The target is palmitoyl-protein hydrolase from Apocrita.

Target sequence: MLPSAINISFSNVVKPTDGLAGHTATLFLFHGSGGNGEDFKQWLDILNKQELSFRHIKIVYPTAPIQPYTPNGRMPSNVWFDRKAIAISVPECKHSIDIICNKASELIHREVARGIPMNRIVIGGFSMGGCLAMQLAYRFKRSLAGCVAMSSFLNDESNVYKSLKSDNPDDLPELLQFHGVSDNIVPLEWGKRTFRTLKDCGVKGTFVKLDATDHELVQCELNYFKDWLLKVLPENYTKPPDQSGFSLVKRL

Starting minibinder sequence: MKKKLTKKQKKRLKKIAKQDREYRKNGGEAEIKVFDQGIALVKLADKYILIDPDGNAKELELPDD

Predicted structure:
Amino acid sequence: MLPSAINISFSNVVKPTDGLAGHTATLFLFHGSGGNGEDFKQWLDILNKQELSFRHIKIVYPTAPIQPYTPNGRMPSNVWFDRKAIAISVPECKHSIDIICNKASELIHREVARGIPMNRIVIGGFSMGGCLAMQLAYRFKRSLAGCVAMSSFLNDESNVYKSLKSDNPDDLPELLQFHGVSDNIVPLEWGKRTFRTLKDCGVKGTFVKLDATDHELVQCELNYFKDWLLKVLPENYTKPPDQSGFSLVKRL
Amino acid sequence: MKKKLTKKQKKRLKKIAKQDREYRKNGGEAEIKVFDQGIALVKLADKYILIDPDGNAKELELPDD
């Protein structure tokens, strides 16, 4: 049963350190199941040893709605979507995923309305949040600059793969995946299979194995991610003419 | 490639524009972007409207950061 109200909270925002005039890119980071945006921000800030911030990138840590979650006995949980089990081989819950992807797309629409081009937006997440990021980037918003998935997987029969096979545009978002080799919740093989299958569908990217790491985030992962992010969303951005994607219409 | 509004989107947008006093007062200009999946984002005078391919519309709120 779907909840009667599904809303994403996004009050946790880190502004560009160059101020509003320096805002030329946006990063969304989606937490794992049972988490929230505030705790995810705190986790990354602790790993970074200071607030994670950039001169030109606004960072948003949305919070998932509370809804029943089947793998824990349908207990109300902060989850992006439901699933039948934490297992790569079971069907994904397409209806639940589509509902939240449509809601999350509104966050992206707001950034575009504020003047941030699609190719200046990166989405990412940890665990279930990384799955949400891949669903968004490769099914709903294929003009995004990049997608980061941390300790995540897509189900073997994911609609992401079906979508990419049936309508595979050029210049898909660049993928960066991280995975701990000792992950006891999401085995490394699930992340590797996800990456290989996405690459076979035309996604370009990098897969980074994290030695001696379980289902967690580590500092070296964050350092790699920061370097990668600056390559995908460079500071010296000049918006090319006619790249807004908006068309002027007079006298509707 | 250039993405086009559906007939239902065009019809709904014309109704919204006809009823919008600030749009008419400001010379009748709109800016339109069509996303993947066919969702249209319309800047109409001082507001943003999302219109899905079936013509369902909602105003997009832009809260301060």

Every structure and binding effect described here was predicted by computation, not measured.

## Step 1: A30L

With A30L, in the binder's first strand, computed binding went up, and the swap was kept. Leucine preserved alanine's backbone hydrogen bond to target Val249 and its contact with Leu252, and added packing against Val249. Fuller coverage of this hydrophobic patch probably explained the gain, although binder Ala17 and Tyr23 lost contact with target Leu252.

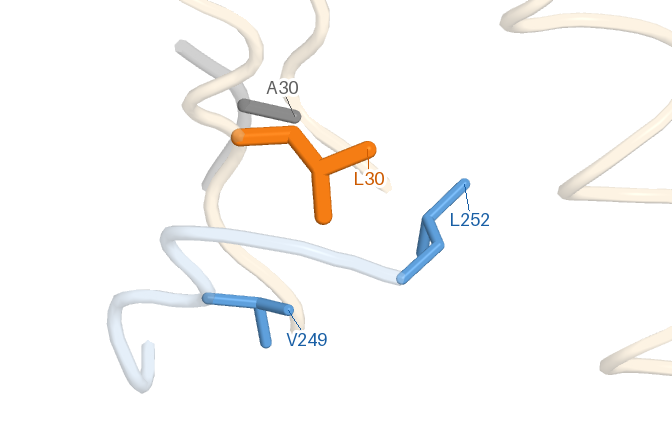
A30L beside target Val249 and Leu252, with the old side chain gray, the new one orange and target residues blue. In every panel, a dashed line is a polar contact in that particular model; the text counts only contacts that most of the models share.

## Step 2: K33F

K33F, further along that strand, weakened the modelled interaction and was set aside. Lysine had lain against target Val112, Gly245 and Phe246, whereas phenylalanine met Ala113 in a shifted binding arrangement. Binder Leu30 lost its backbone hydrogen bond to target Val249, suggesting that the ring was accommodated here at the expense of strand pairing.

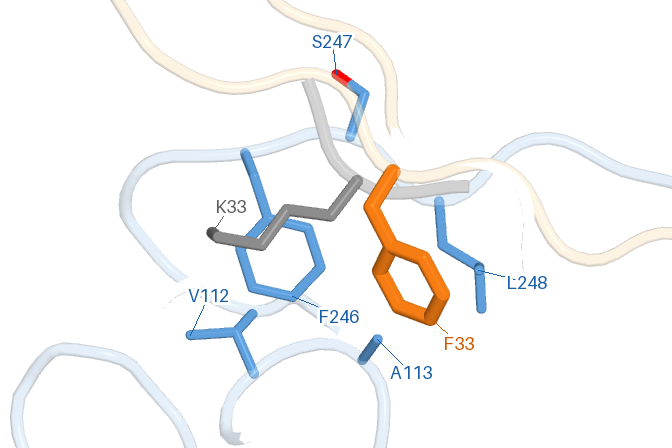
K33F with target Val112, Ala113 and Phe246.

## Step 3: L62E+P63R

Predicted affinity was far lower with L62E+P63R, in the binder's tail. Leu62 had rested on target Arg110 and Ala113, and the binder's Pro63 backbone had hydrogen-bonded to target Arg114. The variant could not be placed reliably. Losing either leucine's packing or proline's rigidity may have unsettled the tail.

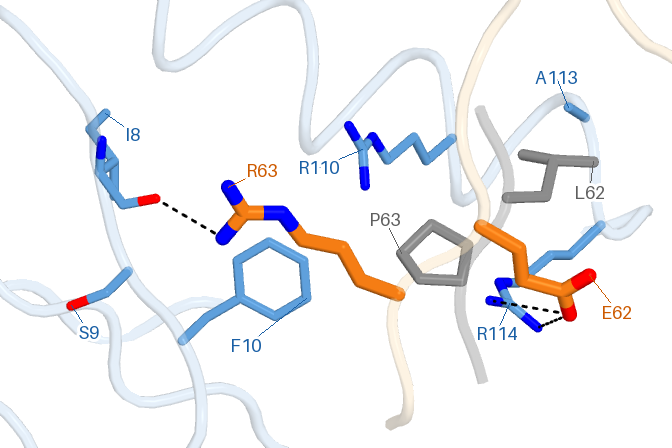
L62E+P63R near target Phe10, Arg110, Ala113 and Arg114.

## Step 4: G28D

G28D, in the loop before the binder's first strand, was expected to reduce affinity. Glycine had only grazed target Val249, Lys250 and Arg251, while aspartate packed against Arg251 and shared a backbone hydrogen bond with it. These added contacts did not explain the decline, and the swap was left out.

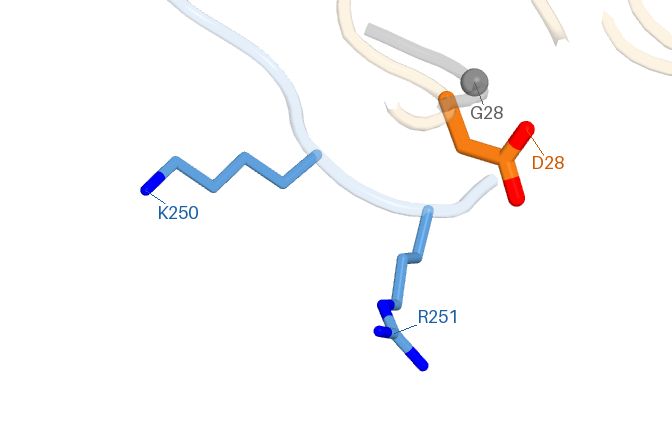
G28D next to target Lys250 and Arg251.

## Step 5: K58N

After K58N, in the binder's fourth strand, computed binding went down sharply. Lysine had formed a salt bridge with target Glu106, which the shorter, neutral asparagine could not supply. That loss was a plausible cause, though no dependable structure of the new complex emerged.

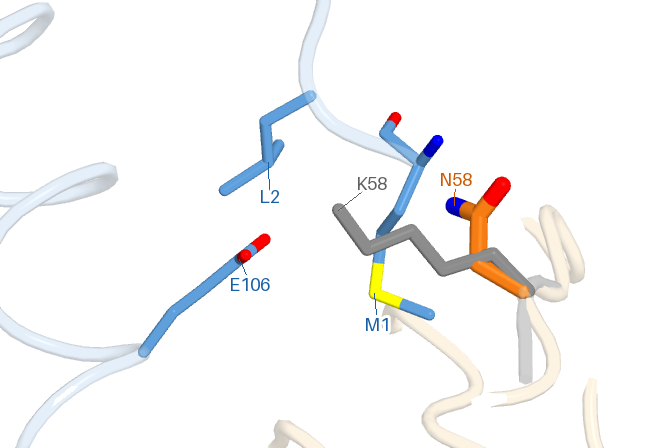
K58N with target Met1, Leu2 and Glu106.

## Step 6: D36R

Predicted affinity decreased greatly with D36R, in the loop after the binder's first strand. Aspartate had hydrogen-bonded to the backbone of target Arg142. The variant's placement was uncertain, but arginine would be a poor substitute for a hydrogen-bond acceptor and would bring positive charge near target Lys141 and Arg142.

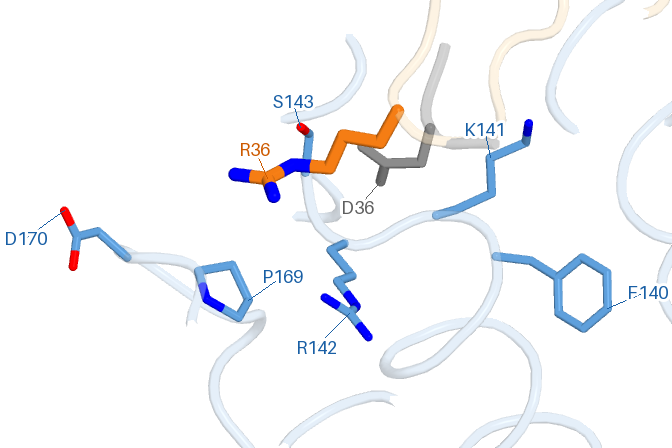
D36R beside target Phe140, Lys141, Arg142 and Ser143.

## Step 7: L30A+L41V

The modelled interaction got much weaker with L30A+L41V, which left no trustworthy bound structure. Binder Leu30 had covered target Val249 and Leu252, and Leu41, in the binder's second strand, had touched target Val112, Ala113 and Phe246. Both swaps removed hydrophobic bulk. Since L30A merely restored the starting residue, shortening Leu41 probably contributed.

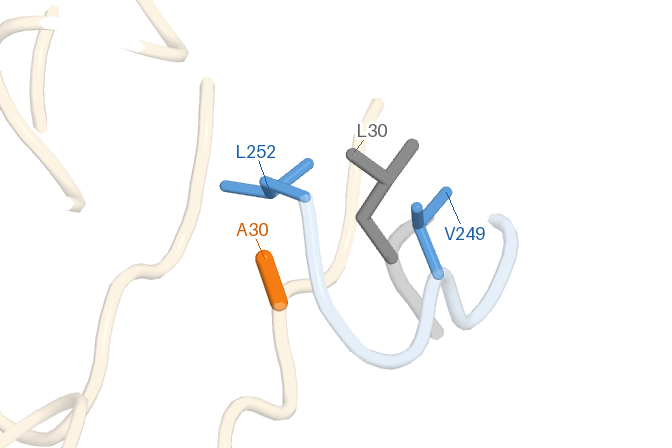
The L30A swap with target Val249 and Leu252.

## Step 8: I39Y

I39Y, in the binder's second strand, gave far lower predicted affinity. Isoleucine had only brushed target His109, so little direct contact was at stake. Tyrosine may have crowded the interface or disturbed the binder's fold, but the complex was too uncertain to tell. The best design so far still carried only A30L.

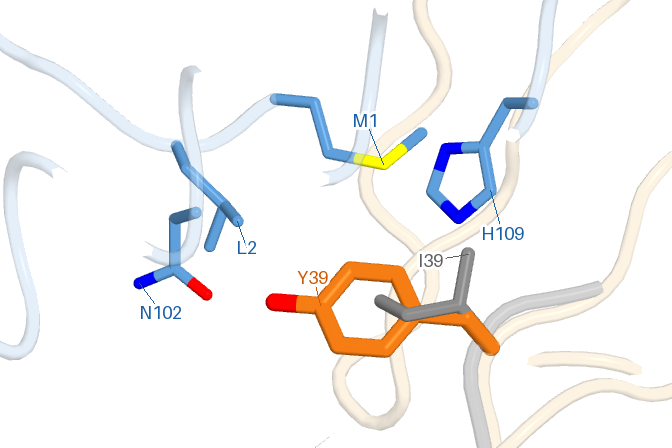
I39Y near target Asn102 and His109.

## Step 9: G28D+Q37D

Predicted affinity increased with G28D+Q37D, in the loops flanking the binder's first strand, and both swaps joined A30L. Binder Gln37 had simply leaned on target Phe140. Aspartate kept that contact and added a backbone hydrogen bond to Phe140, plus packing and a salt bridge with target Lys141. Binder Asp36 gained a hydrogen bond to target Ser143, and binder Asp28 again paired with the backbone of target Arg251.

Because G28D alone had been unfavorable, the gain probably came from Q37D placing negative charge beside a basic target loop. Q37D was not tried alone, so whether it needed G28D remained open.

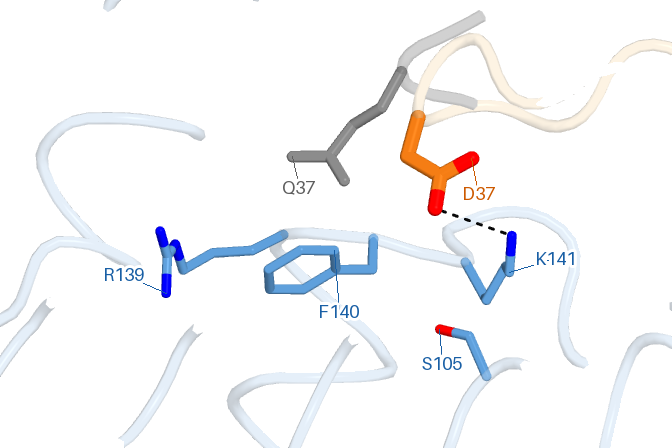
The Q37D swap with target Arg139, Phe140 and Lys141.

## Step 10: E31K+F35I

E31K+F35I, both in the binder's first strand, sent computed binding steeply down. Lysine retained glutamate's contacts with target Phe246 and Leu248. Binder Phe35 had nestled among target His109, Val112, Met118 and Lys141, but isoleucine reached only His109. The lost packing offered one explanation, though the charge reversal could also have mattered.

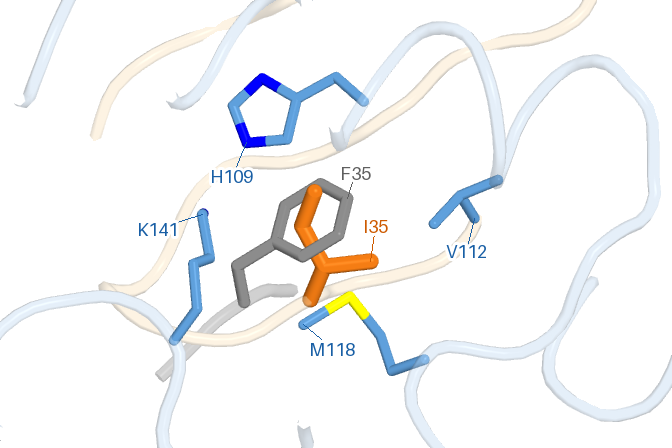
The F35I swap among target His109, Val112, Met118 and Lys141.

## Step 11: D36L

The loop swap D36L was expected to reduce affinity substantially. Binder Asp36 had hydrogen-bonded to target Arg142 and Ser143, whereas leucine scarcely reached Ser143. Neighboring binder Asp37 also lost its backbone bond to target Phe140. Together with D36R, this suggested a need for a short, acidic hydrogen-bond acceptor here.

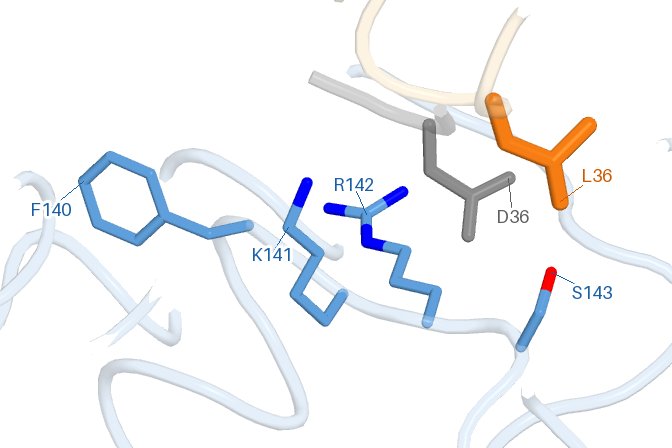
D36L alongside target Phe140, Lys141, Arg142 and Ser143.

## Step 12: K33F

When K33F was made on the design carrying G28D+A30L+Q37D, the modelled interaction got stronger, and this became the best design so far. Lysine had by then been touching only target Gly245 and Phe246. Phenylalanine held both and added Val112 and Met118, hydrophobic partners well suited to an aromatic ring.

The same swap had shifted the binder in step 2. The loop contacts acquired since then may have held it steady enough for the ring to settle.

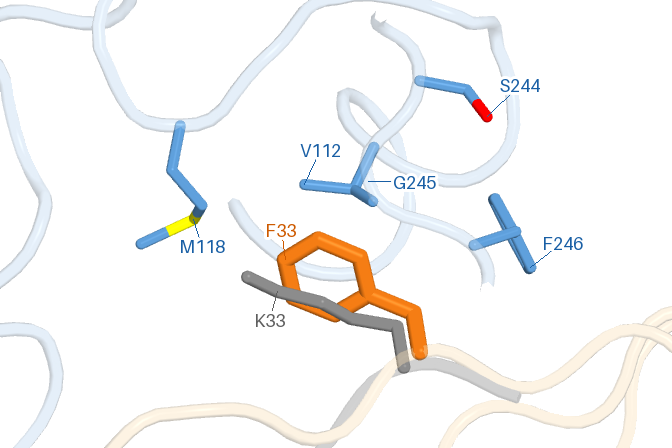
K33F with target Val112, Met118, Gly245 and Phe246.

## Step 13: F35S

With F35S, predicted affinity decreased steeply. The binder gave up the ring that had contacted target His109, Val112, Met118 and Lys141, and could no longer be positioned with confidence. Small, polar serine presumably left that site unfilled. Made alone, this swap gave the clearest evidence for the importance of binder Phe35.

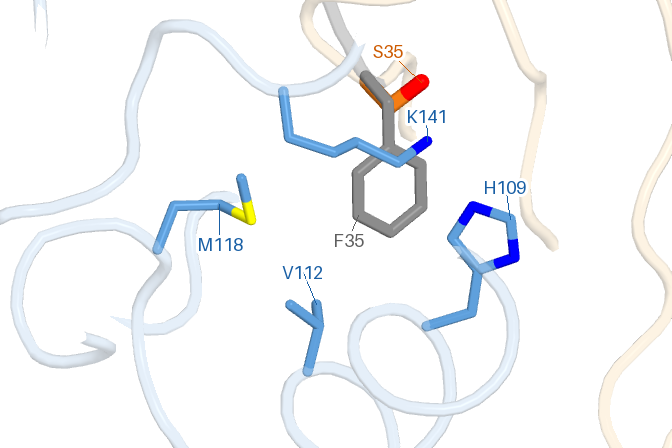
F35S amid target His109, Val112, Met118 and Lys141.

## Step 14: L62Y

Computed binding went far down with L62Y, in the binder's tail. Leucine had fitted against target Arg110, Ala113 and Arg114, while tyrosine only skimmed the last two. Binder Asp65 also stopped packing against the target's Lys58. The larger, rigid ring apparently could not sit on this helical surface as leucine had.

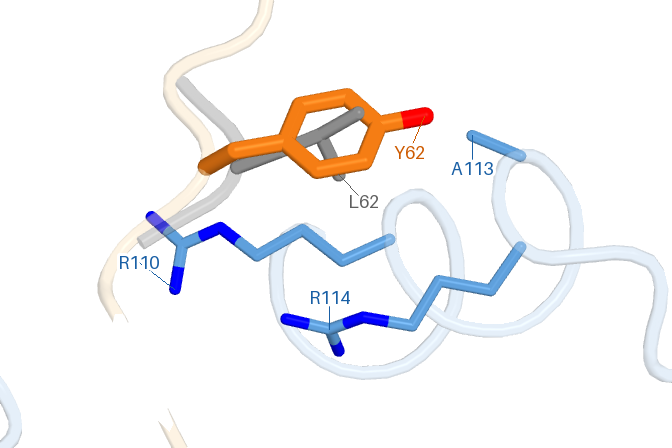
L62Y beside target Arg110, Ala113 and Arg114.

## Step 15: F35N+L60F

F35N+L60F made the modelled interaction much weaker, and the new contacts could not be established. Binder Phe35 had occupied the site around target Val112 and Met118, and binder Leu60, in the tail, had lain against target His109 and Arg110. Losing the ring at position 35 could have sufficed, as F35S suggested, so the effect of L60F remained unknown.

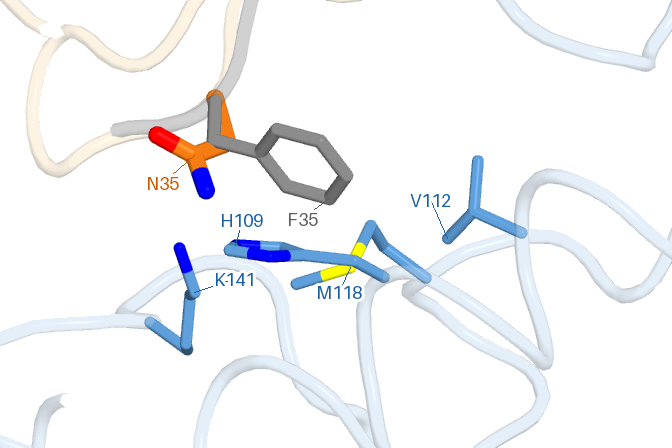
The F35N swap with target His109, Val112, Met118 and Lys141.

## Step 16: K58R

K58R left predicted affinity essentially unchanged and was not adopted. Arginine in the binder's fourth strand maintained lysine's salt bridge to target Glu106, although binder Pro63 lost its packing against target Phe10. Set beside K58N, this suggested that a long, positive side chain mattered more than which one was used.

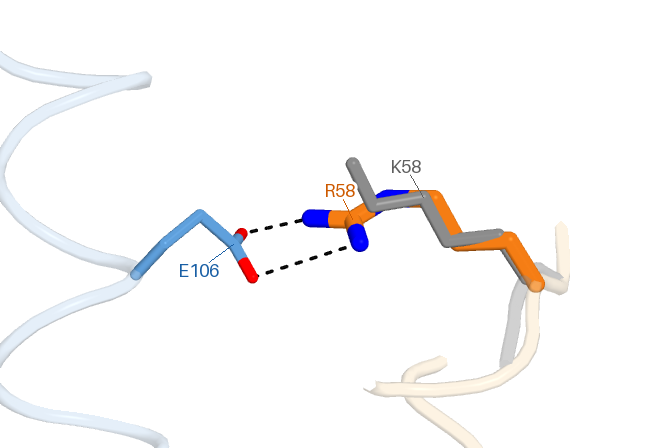
K58R opposite target Glu106.

## Step 17: Y23V

Predicted affinity was lower with Y23V, in the binder's second helix, so tyrosine stayed. In the best design so far, it had regained its packing against target Leu252 and its hydrogen bond to that residue's backbone. Valine made no lasting target contact, probably because it lacked both the reach and the hydroxyl group.

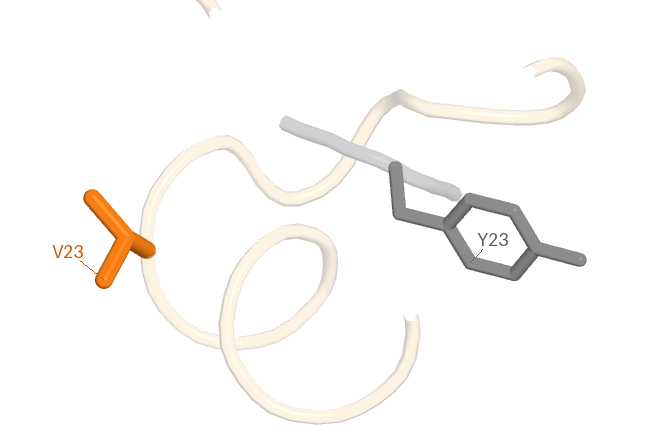
Y23V, with no target residue near enough to be drawn.

## The resulting design

The best design overall carried G28D+A30L+K33F+Q37D. Its predicted affinity was far higher than that of the start, and its interface was modelled with confidence.

Final sequence: MKKKLTKKQKKRLKKIAKQDREYRKNGDELEIFVFDDGIALVKLADKYILIDPDGNAKELELPDD

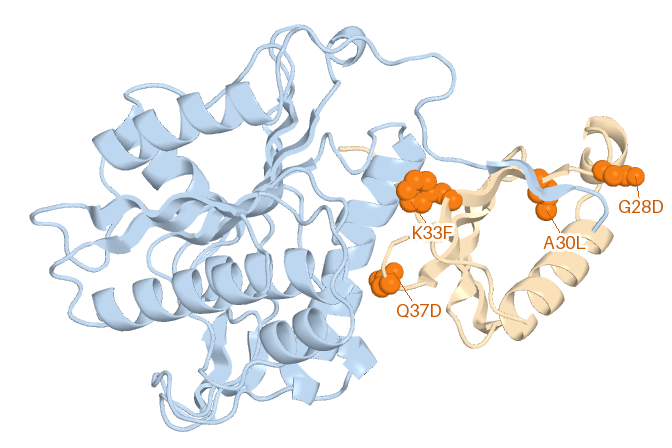
The whole final complex, with the target pale blue, the binder pale orange and side chains that differ from the start as orange spheres.

## What this target wants from a binder

The predictions favored a binder strand paired with the target's C-terminal segment, through backbone hydrogen bonds from binder positions 28, 30 and 32 to target Arg251, Val249 and Ser247. Large hydrophobic side chains appeared to support it. These were leucine at binder position 30 near target Leu252, phenylalanines at 33 and 35 against target Val112 and Met118, and probably leucine at 41. Phenylalanine at 33 helped only once G28D+Q37D was present.

Around this center, the predictions favored aspartates at binder positions 36 and 37, facing the target loop from Phe140 to Ser143, and lysine or arginine at binder position 58, opposite target Glu106. Among the residues tried, leucine best suited binder position 62 on the target helix, and tyrosine suited position 23 beside target Leu252.

The changes to avoid in the binder, by these predictions, were removing the ring at 35, replacing Asp36 with a basic or hydrophobic residue, dropping the positive charge at 58, placing tyrosine at 39 or 62, and shortening Tyr23. G28D alone was also disfavored despite its added contacts.